Side-chain requirements for a minibinder against a winged helix-turn-helix regulator

A binder for this site must cover a largely helical surface on which small alanines and a glycine lie among larger hydrophobic residues and scattered charges. The chemical problem is to bury the nonpolar area without crowding it, while giving polar groups partners in place of the water they lose. The target is a winged helix-turn-helix transcriptional regulator from Alphaproteobacteria, possibly a single domain of it.

Target sequence: MTPKGVKAAEIASRIVAAVPDEKEFALLRKSWTVPILALTATPQRFSGIRSDLTTITDRALSASLVRLEEREWIKRDINMSERQPFPTYCAANTGIQINHAIDLRA

Starting binder: SLLEELEEEAAEEIEKLEKKVGSPDSRIFEIQAIVVAAHVLRSVQKKLKELGDKGDEKAEKKILKEAKKDLKKRLKDLLKDFKKNLKN

A model of the two together, with the target as the first chain:
């Protein structure tokens, strides 16, 4: 088993440990939950997340962000630094723990 | 331990299937595959907790065998769906 394979196993165990509540763990079954959290260590725009997830549809991304925001695993904020304000999404609370667990650097 | 064996099986299978995806999409697949592994690990932990004091080696090995089979099936299904979406 390669070093990369050992890391994958550790990440899976960390995810299990990070979400002890069964109802919250069920959110992970949605295929885009963890990929979205992986991309949002820093604030990201909807379009940036969509572009990085290649095959995700706008409907799926929107629904996923709503669910993650409802669980407070992602926080939606309005960036006011440019002429036209825009929403950003950033991992929060348990979402941060999952983001840390899934750092897949090789 | 039983959980360590399942973790090793998951890592080997994920690595094998990831090679079939290719870069750059392999990173997304790996993340989704790790989540599948996490769900199987959670299920096994729950079953082992339910066995508790009454569990023996035979019951634990059965749980592990079924979990490995489930893991491989779920990962193969994930790969199939992932490749289908890439072609669209």
């Amino acid at each position: 088993m390669t070093p990369k394979g050992v890391k994958a196993a550790e990440i899976a165990s960390r995810i299990v440990a990070a979400v002890p509540d069964e109802k919250e763990f069920a959110l992970l079954r949605k295929s885009w939950t963890v990929p979205i959290l992986a991309l949002t260590a820093t604030p990201q725009r909807f379009s940036g997340i969509r572009s990085d997830l290649t095959t995700i549809t706008d409907r799926a991304l929107s629904a996923s962000l709503v669910r993650l925001e409802e669980r407070e695993w992602i926080k939606r904020d309005i960036n006011m630094s440019e002429r036209q304000p825009f929403p950003t999404y950033c991992a929060a609370n348990t979402g941060i723990q999952i983001n840390h667990a899934i750092d897949l650097r090789a | 331990s039983l959980l360590e064996e399942l973790e090793e099986e998951a890592a080997e299978e994920i690595e094998k299937l990831e090679k079939k995806v290719g870069s750059p999409d392999s990173r997304i697949f790996e993340i989704q595959a790790i989540v599948v592994a996490a769900h199987v690990l959670r299920s096994v932990q729950k079953k082992l907790k339910e066995l508790g004091d009454k569990g023996d080696e035979k019951a634990e090995k059965k749980i592990l065998k079924e979990a490995k089979k489930d893991l491989k099936k779920r990962l193969k299904d994930l790969l199939k769906d992932f490749k289908k979406n890439l072609k669209n």

The binder has 88 residues in three helices, with helices 1 and 2 supplying most of the contacts. All structures and outcomes here are a prediction model's assessment, and none comes from an experiment. Each trial mutates the current lead, initially the starting binder, and is compared with it.

1. E15G/E30Q/Q32L appears, in the prediction, to impair binding greatly. In the lead, binder Glu15 hydrogen bonds to target Thr2, binder Gln32 to the backbone of target Ser31, and binder Glu30 grazes target Lys4. Glycine and leucine cannot make those side-chain hydrogen bonds, but the variant has no reliable placement, and no single mutation can be blamed.

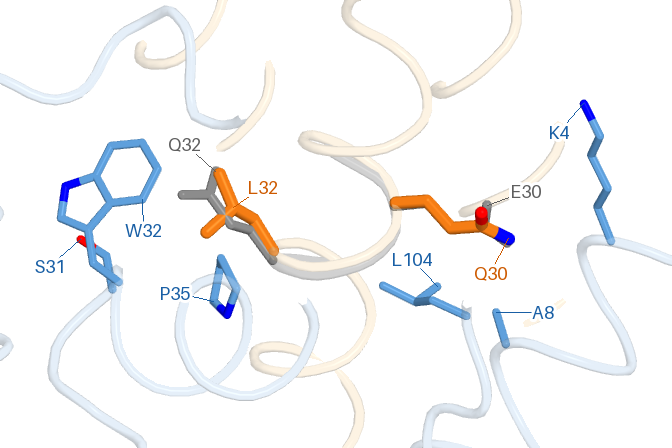
Q32L and E30Q near target Lys4, Ser31 and Trp32, with old side chains in gray, new ones in orange and target residues in blue. These views use one predicted model apiece and draw its polar contacts as dashes; the text counts only contacts that most of the models share.

2. A37W/A38W/H39Q leaves a much weaker predicted binder, with no dependable pose. On helix 2, Ala37 skims target Ala12, Ala38 sits against target Ala12 and Ile15, and His39 lies on target Phe25, Leu28 and Arg29. Two tryptophans plausibly overfill this space, although losing the histidine may also matter.

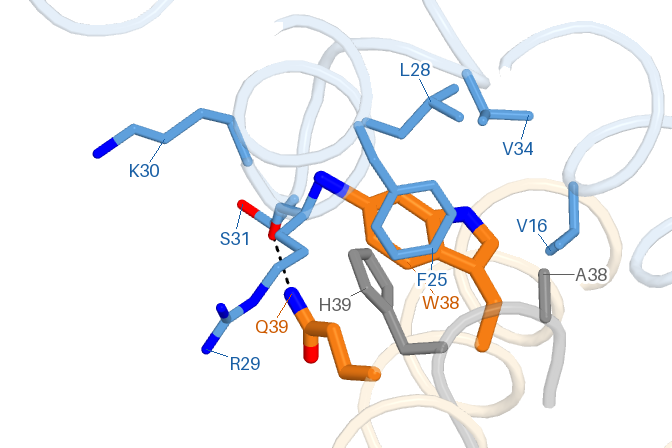
A38W and H39Q beside target Val16, Phe25, Leu28 and Arg29.

3. What V35Y produces is far weaker predicted binding. Binder Val35, midway along helix 2, nestles against target Leu28 and Val34. With tyrosine the model finds no convincing complex, suggesting that this hydrophobic spot lacks room for a large ring.

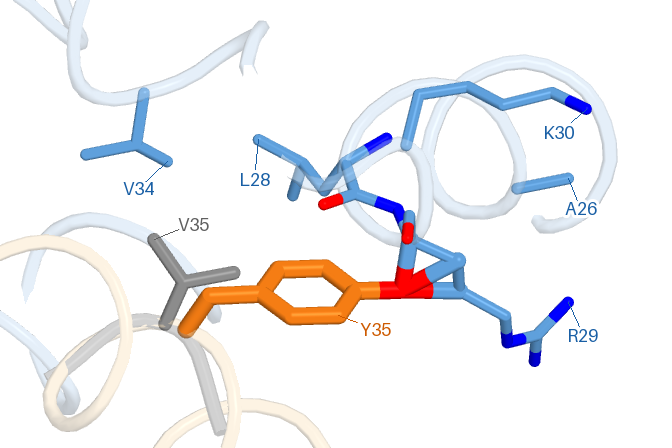
V35Y with target Leu28, Arg29 and Val34.

4. The A38V change severely hurts predicted binding. Valine adds only two methyl groups where binder Ala38 meets target Ala12 and Ile15, yet the binding mode becomes uncertain. The helices probably approach too closely here for anything larger.

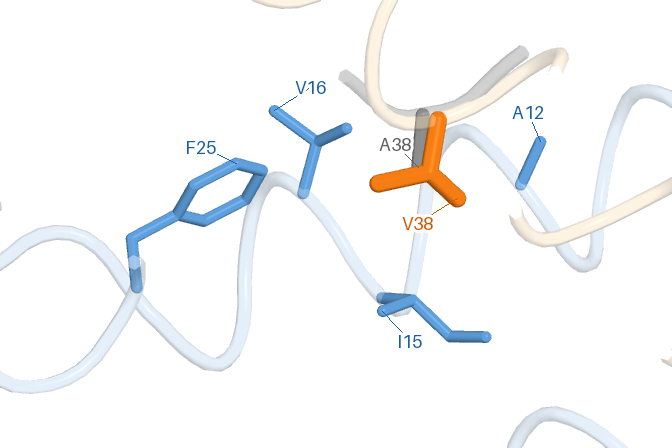
A38V facing target Ala12, Ile15, Val16 and Phe25.

5. The R27Y/Q32I/R42Y variant is predicted to bind far less tightly, and lacks a trustworthy pose. Binder Arg27 has no stable partner, and Gln32 bonds to the target backbone. Binder Arg42 rests on target Val16, Pro20 and Phe25 while hydrogen bonding to the backbone of target Val19, Pro20 and Asp21. Tyrosine could hardly reproduce that network, a likely but unisolated cause.

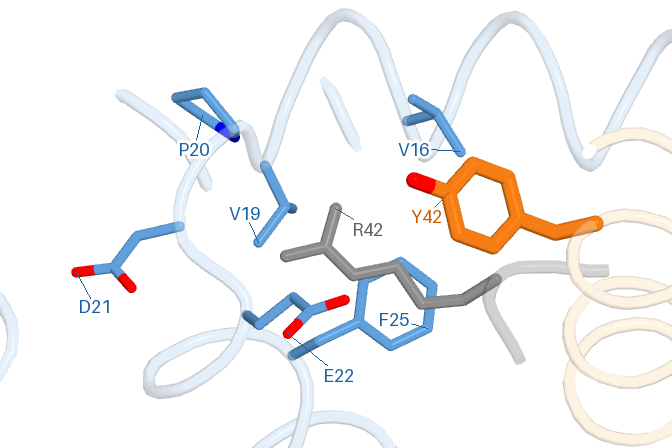
R42Y near target Val19, Pro20, Asp21 and Phe25.

6. The E15P variant's predicted affinity increases greatly. Position 15, on helix 1, trades its hydrogen bond to target Thr2 for packing against target Gly5, while binder Glu12 gains contact with target Met1 and binder Ile14 with target Ala8. Proline usually disturbs helices, but here its compact ring may fit the space beside a glycine and help seat helix 1. This variant becomes the current lead.

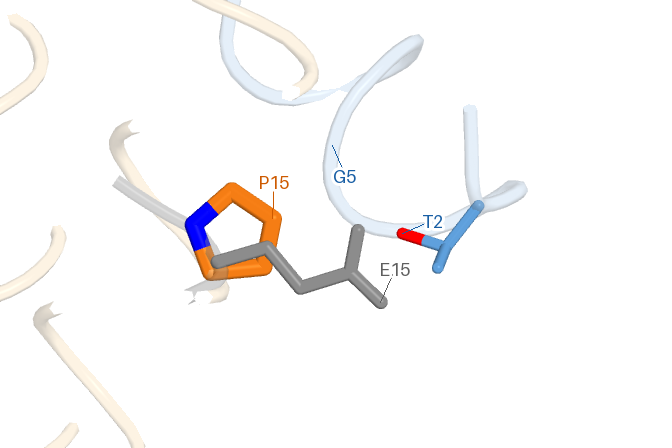
E15P beside target Thr2 and Gly5.

7. I34Y/A37W/H39E appears to impair predicted binding sharply. Binder Tyr34 keeps target Ala8 and Ile11 but exchanges Ala12 for Arg105. Binder Trp37 hydrogen bonds to the backbone of target Ala8, and binder Glu39 forms a salt bridge with target Arg29 but leaves Leu28. The binder shifts, and its Ala11 loses target Met1 and Gly5, so the new polar contacts seem not to repay the displacement.

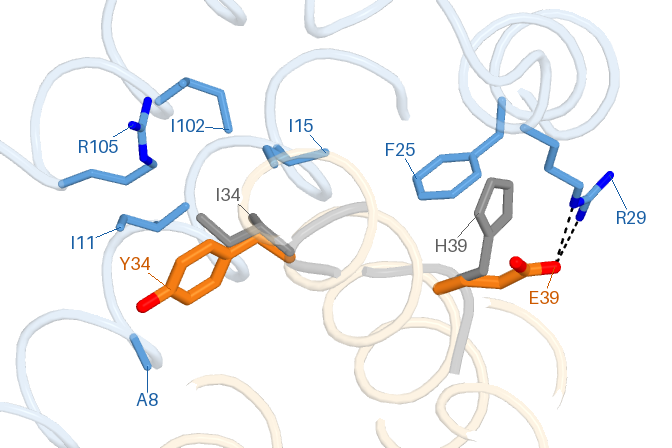
I34Y and H39E among target Ala8, Ile11, Phe25, Arg29 and Arg105.

8. A11F/E30Y/I34W leaves the binder far weaker in the model, without a credible pose. In the lead, binder Ala11 lies on target Met1 and Gly5, Glu30 brushes target Lys4 and Ala8, and Ile34 covers target Ala8, Ile11 and Ala12. Three aromatic rings around one target helix probably crowd it.

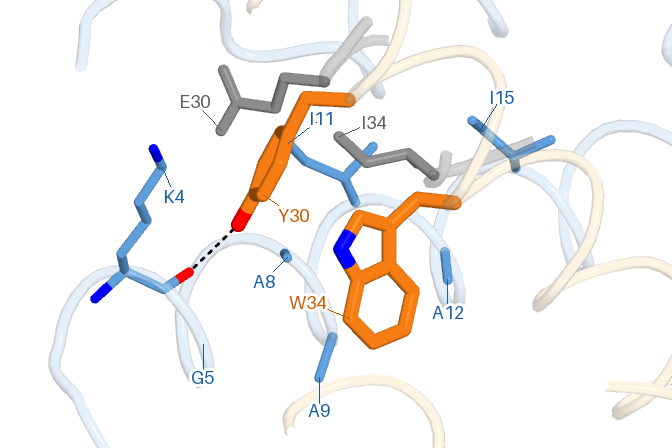
I34W and E30Y along target Lys4, Ala8, Ile11 and Ala12.

9. What E8R produces is essentially unaltered predicted binding. Either side chain on helix 1 leans against target Met1, presumably through its aliphatic stem, which would make the terminal charge unimportant. The lead keeps Glu8.

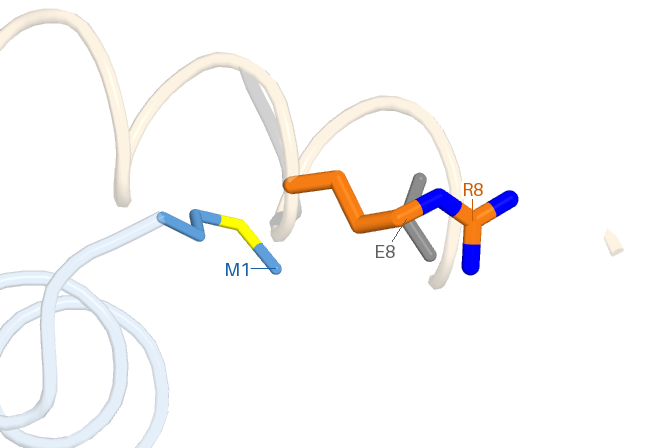
E8R next to target Met1.

10. The I34W change, made alone, hurts predicted binding badly. The tryptophan touches target Ala8 and Ala9, giving up Ile11 and Ala12. The pose moves: binder Asp25 gains target Thr55, but helix 1 loses contacts with target Met1, Gly5 and Ser13. As with tyrosine, the ring seems too bulky for the space that isoleucine fills.

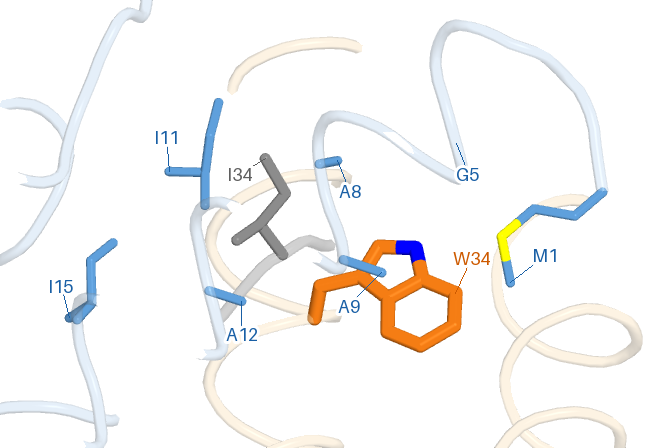
I34W with target Ala8, Ala9, Ile11 and Ala12.

11. The E7S/E8K/E12Q variant is expected to bind about as tightly as the lead. Binder Ser7 lacks the glutamate's hydrogen bond to target Ser13, while binder Lys8 and Gln12 still touch target Met1. That bond therefore looks dispensable, and this edge of helix 1 tolerant. The lead is unchanged.

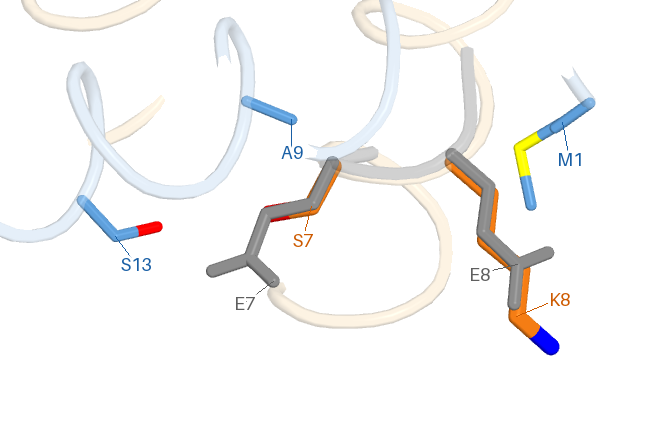
E7S and E8K near target Met1, Ala9 and Ser13.

12. The E12R/D25H/I28T variant's computed affinity increases. Binder Arg12 retains target Met1. On helix 2, His25 only grazes target Thr54 and Thr55, where aspartate hydrogen bonded to Thr54, and Thr28 keeps target Trp32 but releases Leu53. These contacts do not explain the gain, and no mutation is isolated. All three pass into the current lead.

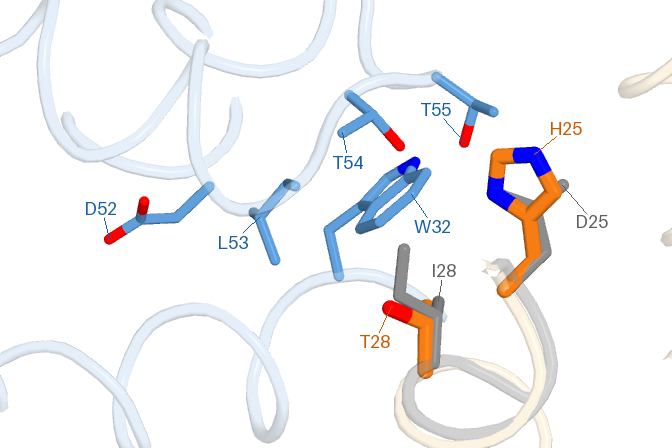
I28T and D25H beside target Trp32, Leu53, Thr54 and Thr55.

13. E30M appears to have little effect on predicted binding. Binder Glu30 only skims target Lys4 and Ala8, whereas methionine lies against Lys4. The added contact may be too peripheral to matter, and it is not kept.

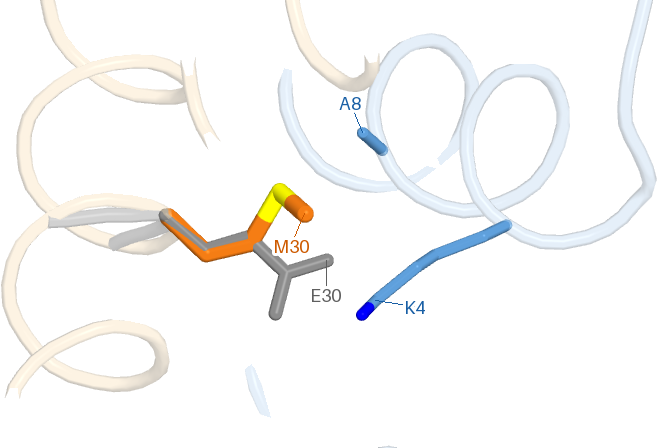
E30M with target Lys4 and Ala8.

14. P15G leaves a far weaker predicted binder. Glycine makes no lasting contact where the proline met target Gly5, and binder Glu8 and Ala11 both lose target Met1. Without the ring's bulk and rigidity, helix 1 probably sits less securely, so merely removing the original glutamate is unlikely to explain proline's advantage.

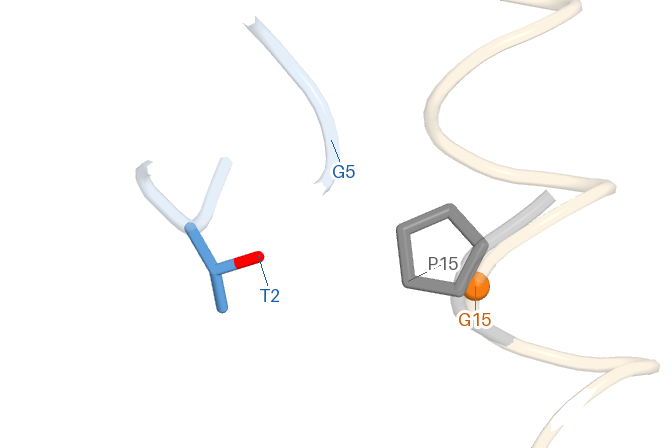
P15G opposite target Thr2 and Gly5.

15. What I31L/Q32L/K46R produces is weaker predicted binding. Binder Leu31 keeps target Pro35 but loses Val34. Binder Leu32 replaces the backbone hydrogen bond to target Ser31 with packing on Ser31, Trp32 and Pro35, and binder Arg46 preserves the salt bridge to target Glu22. Despite some gains elsewhere, binder Val35 leaves target Leu28, so poorer central packing may be responsible.

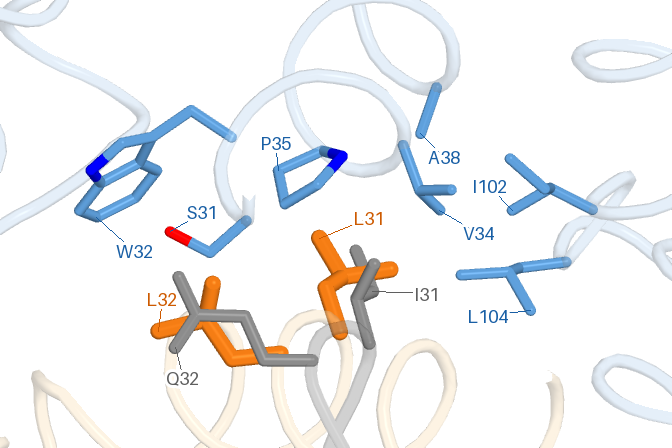
I31L and Q32L around target Ser31, Trp32, Val34 and Pro35.

16. The H39N change hurts predicted binding. Asparagine hydrogen bonds to target Arg29 but no longer reaches target Phe25 or Leu28, and binder Val35 also loses Leu28. The histidine ring's coverage of this hydrophobic patch seems worth more than the new bond.

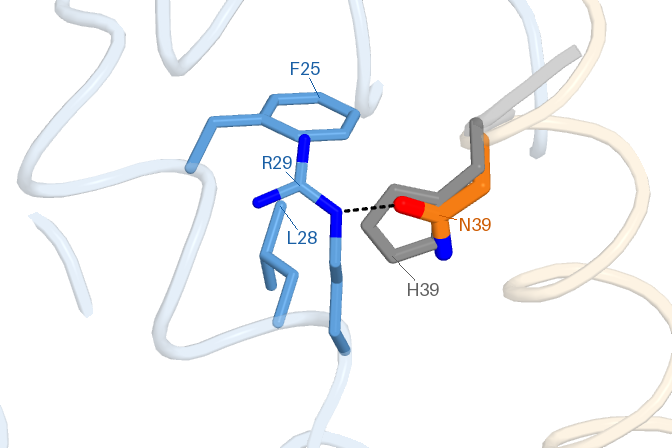
H39N with target Phe25, Leu28 and Arg29.

17. The E18K/K46E/L86F variant is predicted to bind far less tightly and cannot be placed reliably. In the lead, binder Glu18 pairs with target Lys4 and binder Lys46 with target Glu22, while Leu86 on helix 3 just reaches target Thr55. Turning both salt bridges into like-charge pairs is the probable cause, though neither reversal is tested alone.

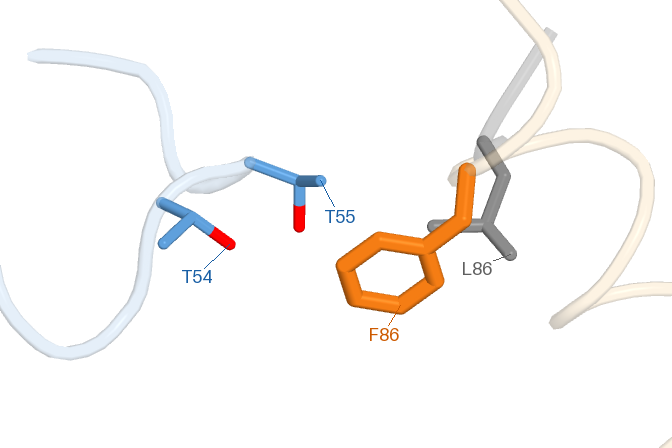
L86F near target Thr54 and Thr55.

18. The A37V/L41M/R42M variant's predicted affinity decreases steeply, and no well-defined complex emerges. Binder Ala37 and Leu41 border target Ala12, while Arg42 now bonds to the backbone of target Val19 and Pro20 and pairs with target Glu22. Methionine offers neither the charge nor the hydrogen-bond donors, although crowding at Ala12 could contribute.

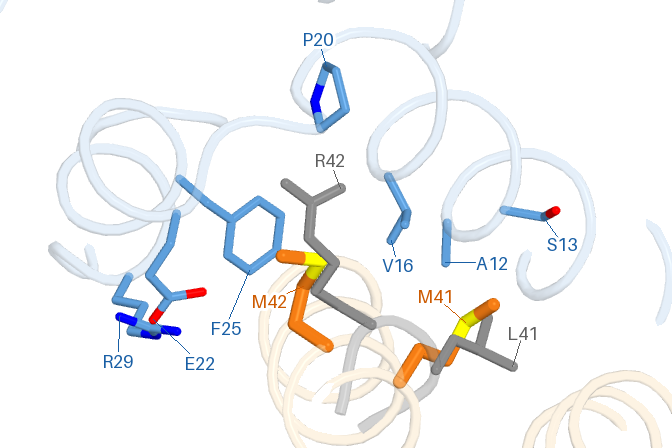
R42M and L41M among target Ala12, Pro20, Glu22 and Phe25.

19. A10L/V35M/H39I appears to impair modelled binding greatly. Binder Leu10 spreads over target Gly5, Ala8 and Ala9, and binder Met35 adds target Arg29 and Ser31 to the valine's partners. However, binder Ile39 abandons target Phe25 and Leu28, and binder Glu8 and Ala11 lose target Met1. Extra bulk seems to disturb the existing fit, though the three effects cannot be separated.

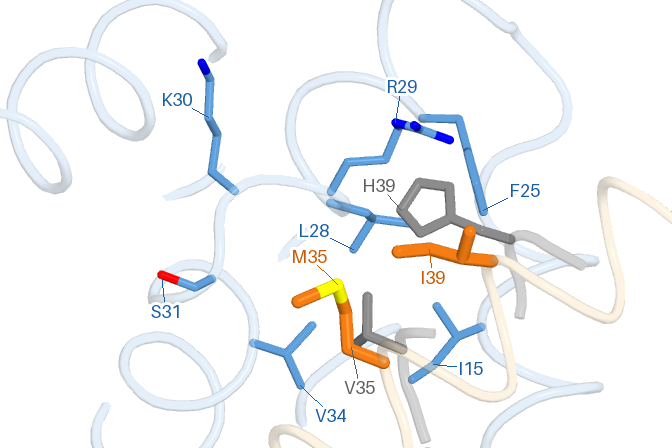
V35M and H39I beside target Phe25, Leu28, Arg29 and Val34.

The best design is the lead from trial 12, carrying E12R/E15P/D25H/I28T. It has a confidently modelled interface and is predicted to bind far better than the starting binder.

Final binder: SLLEELEEEAAREIPKLEKKVGSPHSRTFEIQAIVVAAHVLRSVQKKLKELGDKGDEKAEKKILKEAKKDLKKRLKDLLKDFKKNLKN

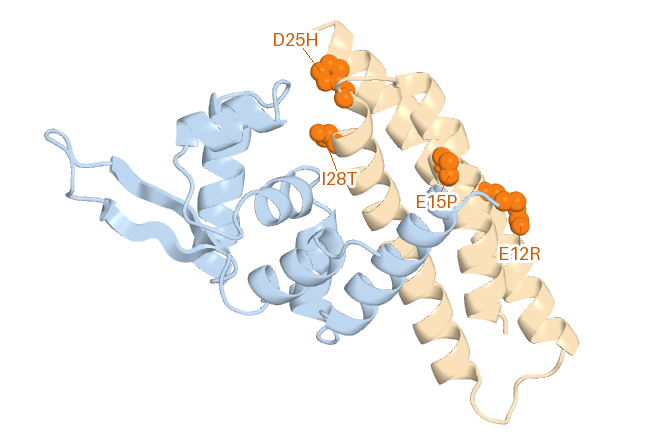
The whole final complex, with the target in pale blue, the binder in pale orange and side chains that differ from the start as orange spheres.

The predictions favor a closely fitting helix 2 as the center of the interface. They prefer alanine at binder position 38 against target Ala12 and Ile15, compact aliphatic side chains at binder Ile34 and Val35, and binder His39 across target Phe25, Leu28 and Arg29. On helix 1, they favor proline at position 15 against target Gly5.

Evidence from combined mutations, which is less certain, supports keeping binder Ala11 and Ala37 small, retaining Ile31 and Gln32, and preserving Arg42 for its bonds to the target backbone. It also favors an acid at binder position 18 for target Lys4 and a base at 46 for target Glu22. Binder positions 7, 8, 12 and 30 accept some variation. The changes to avoid are added bulk at binder positions 34, 35 and 38, glycine at 15, reversal of the two flanking salt bridges, and new contacts made at the expense of central packing.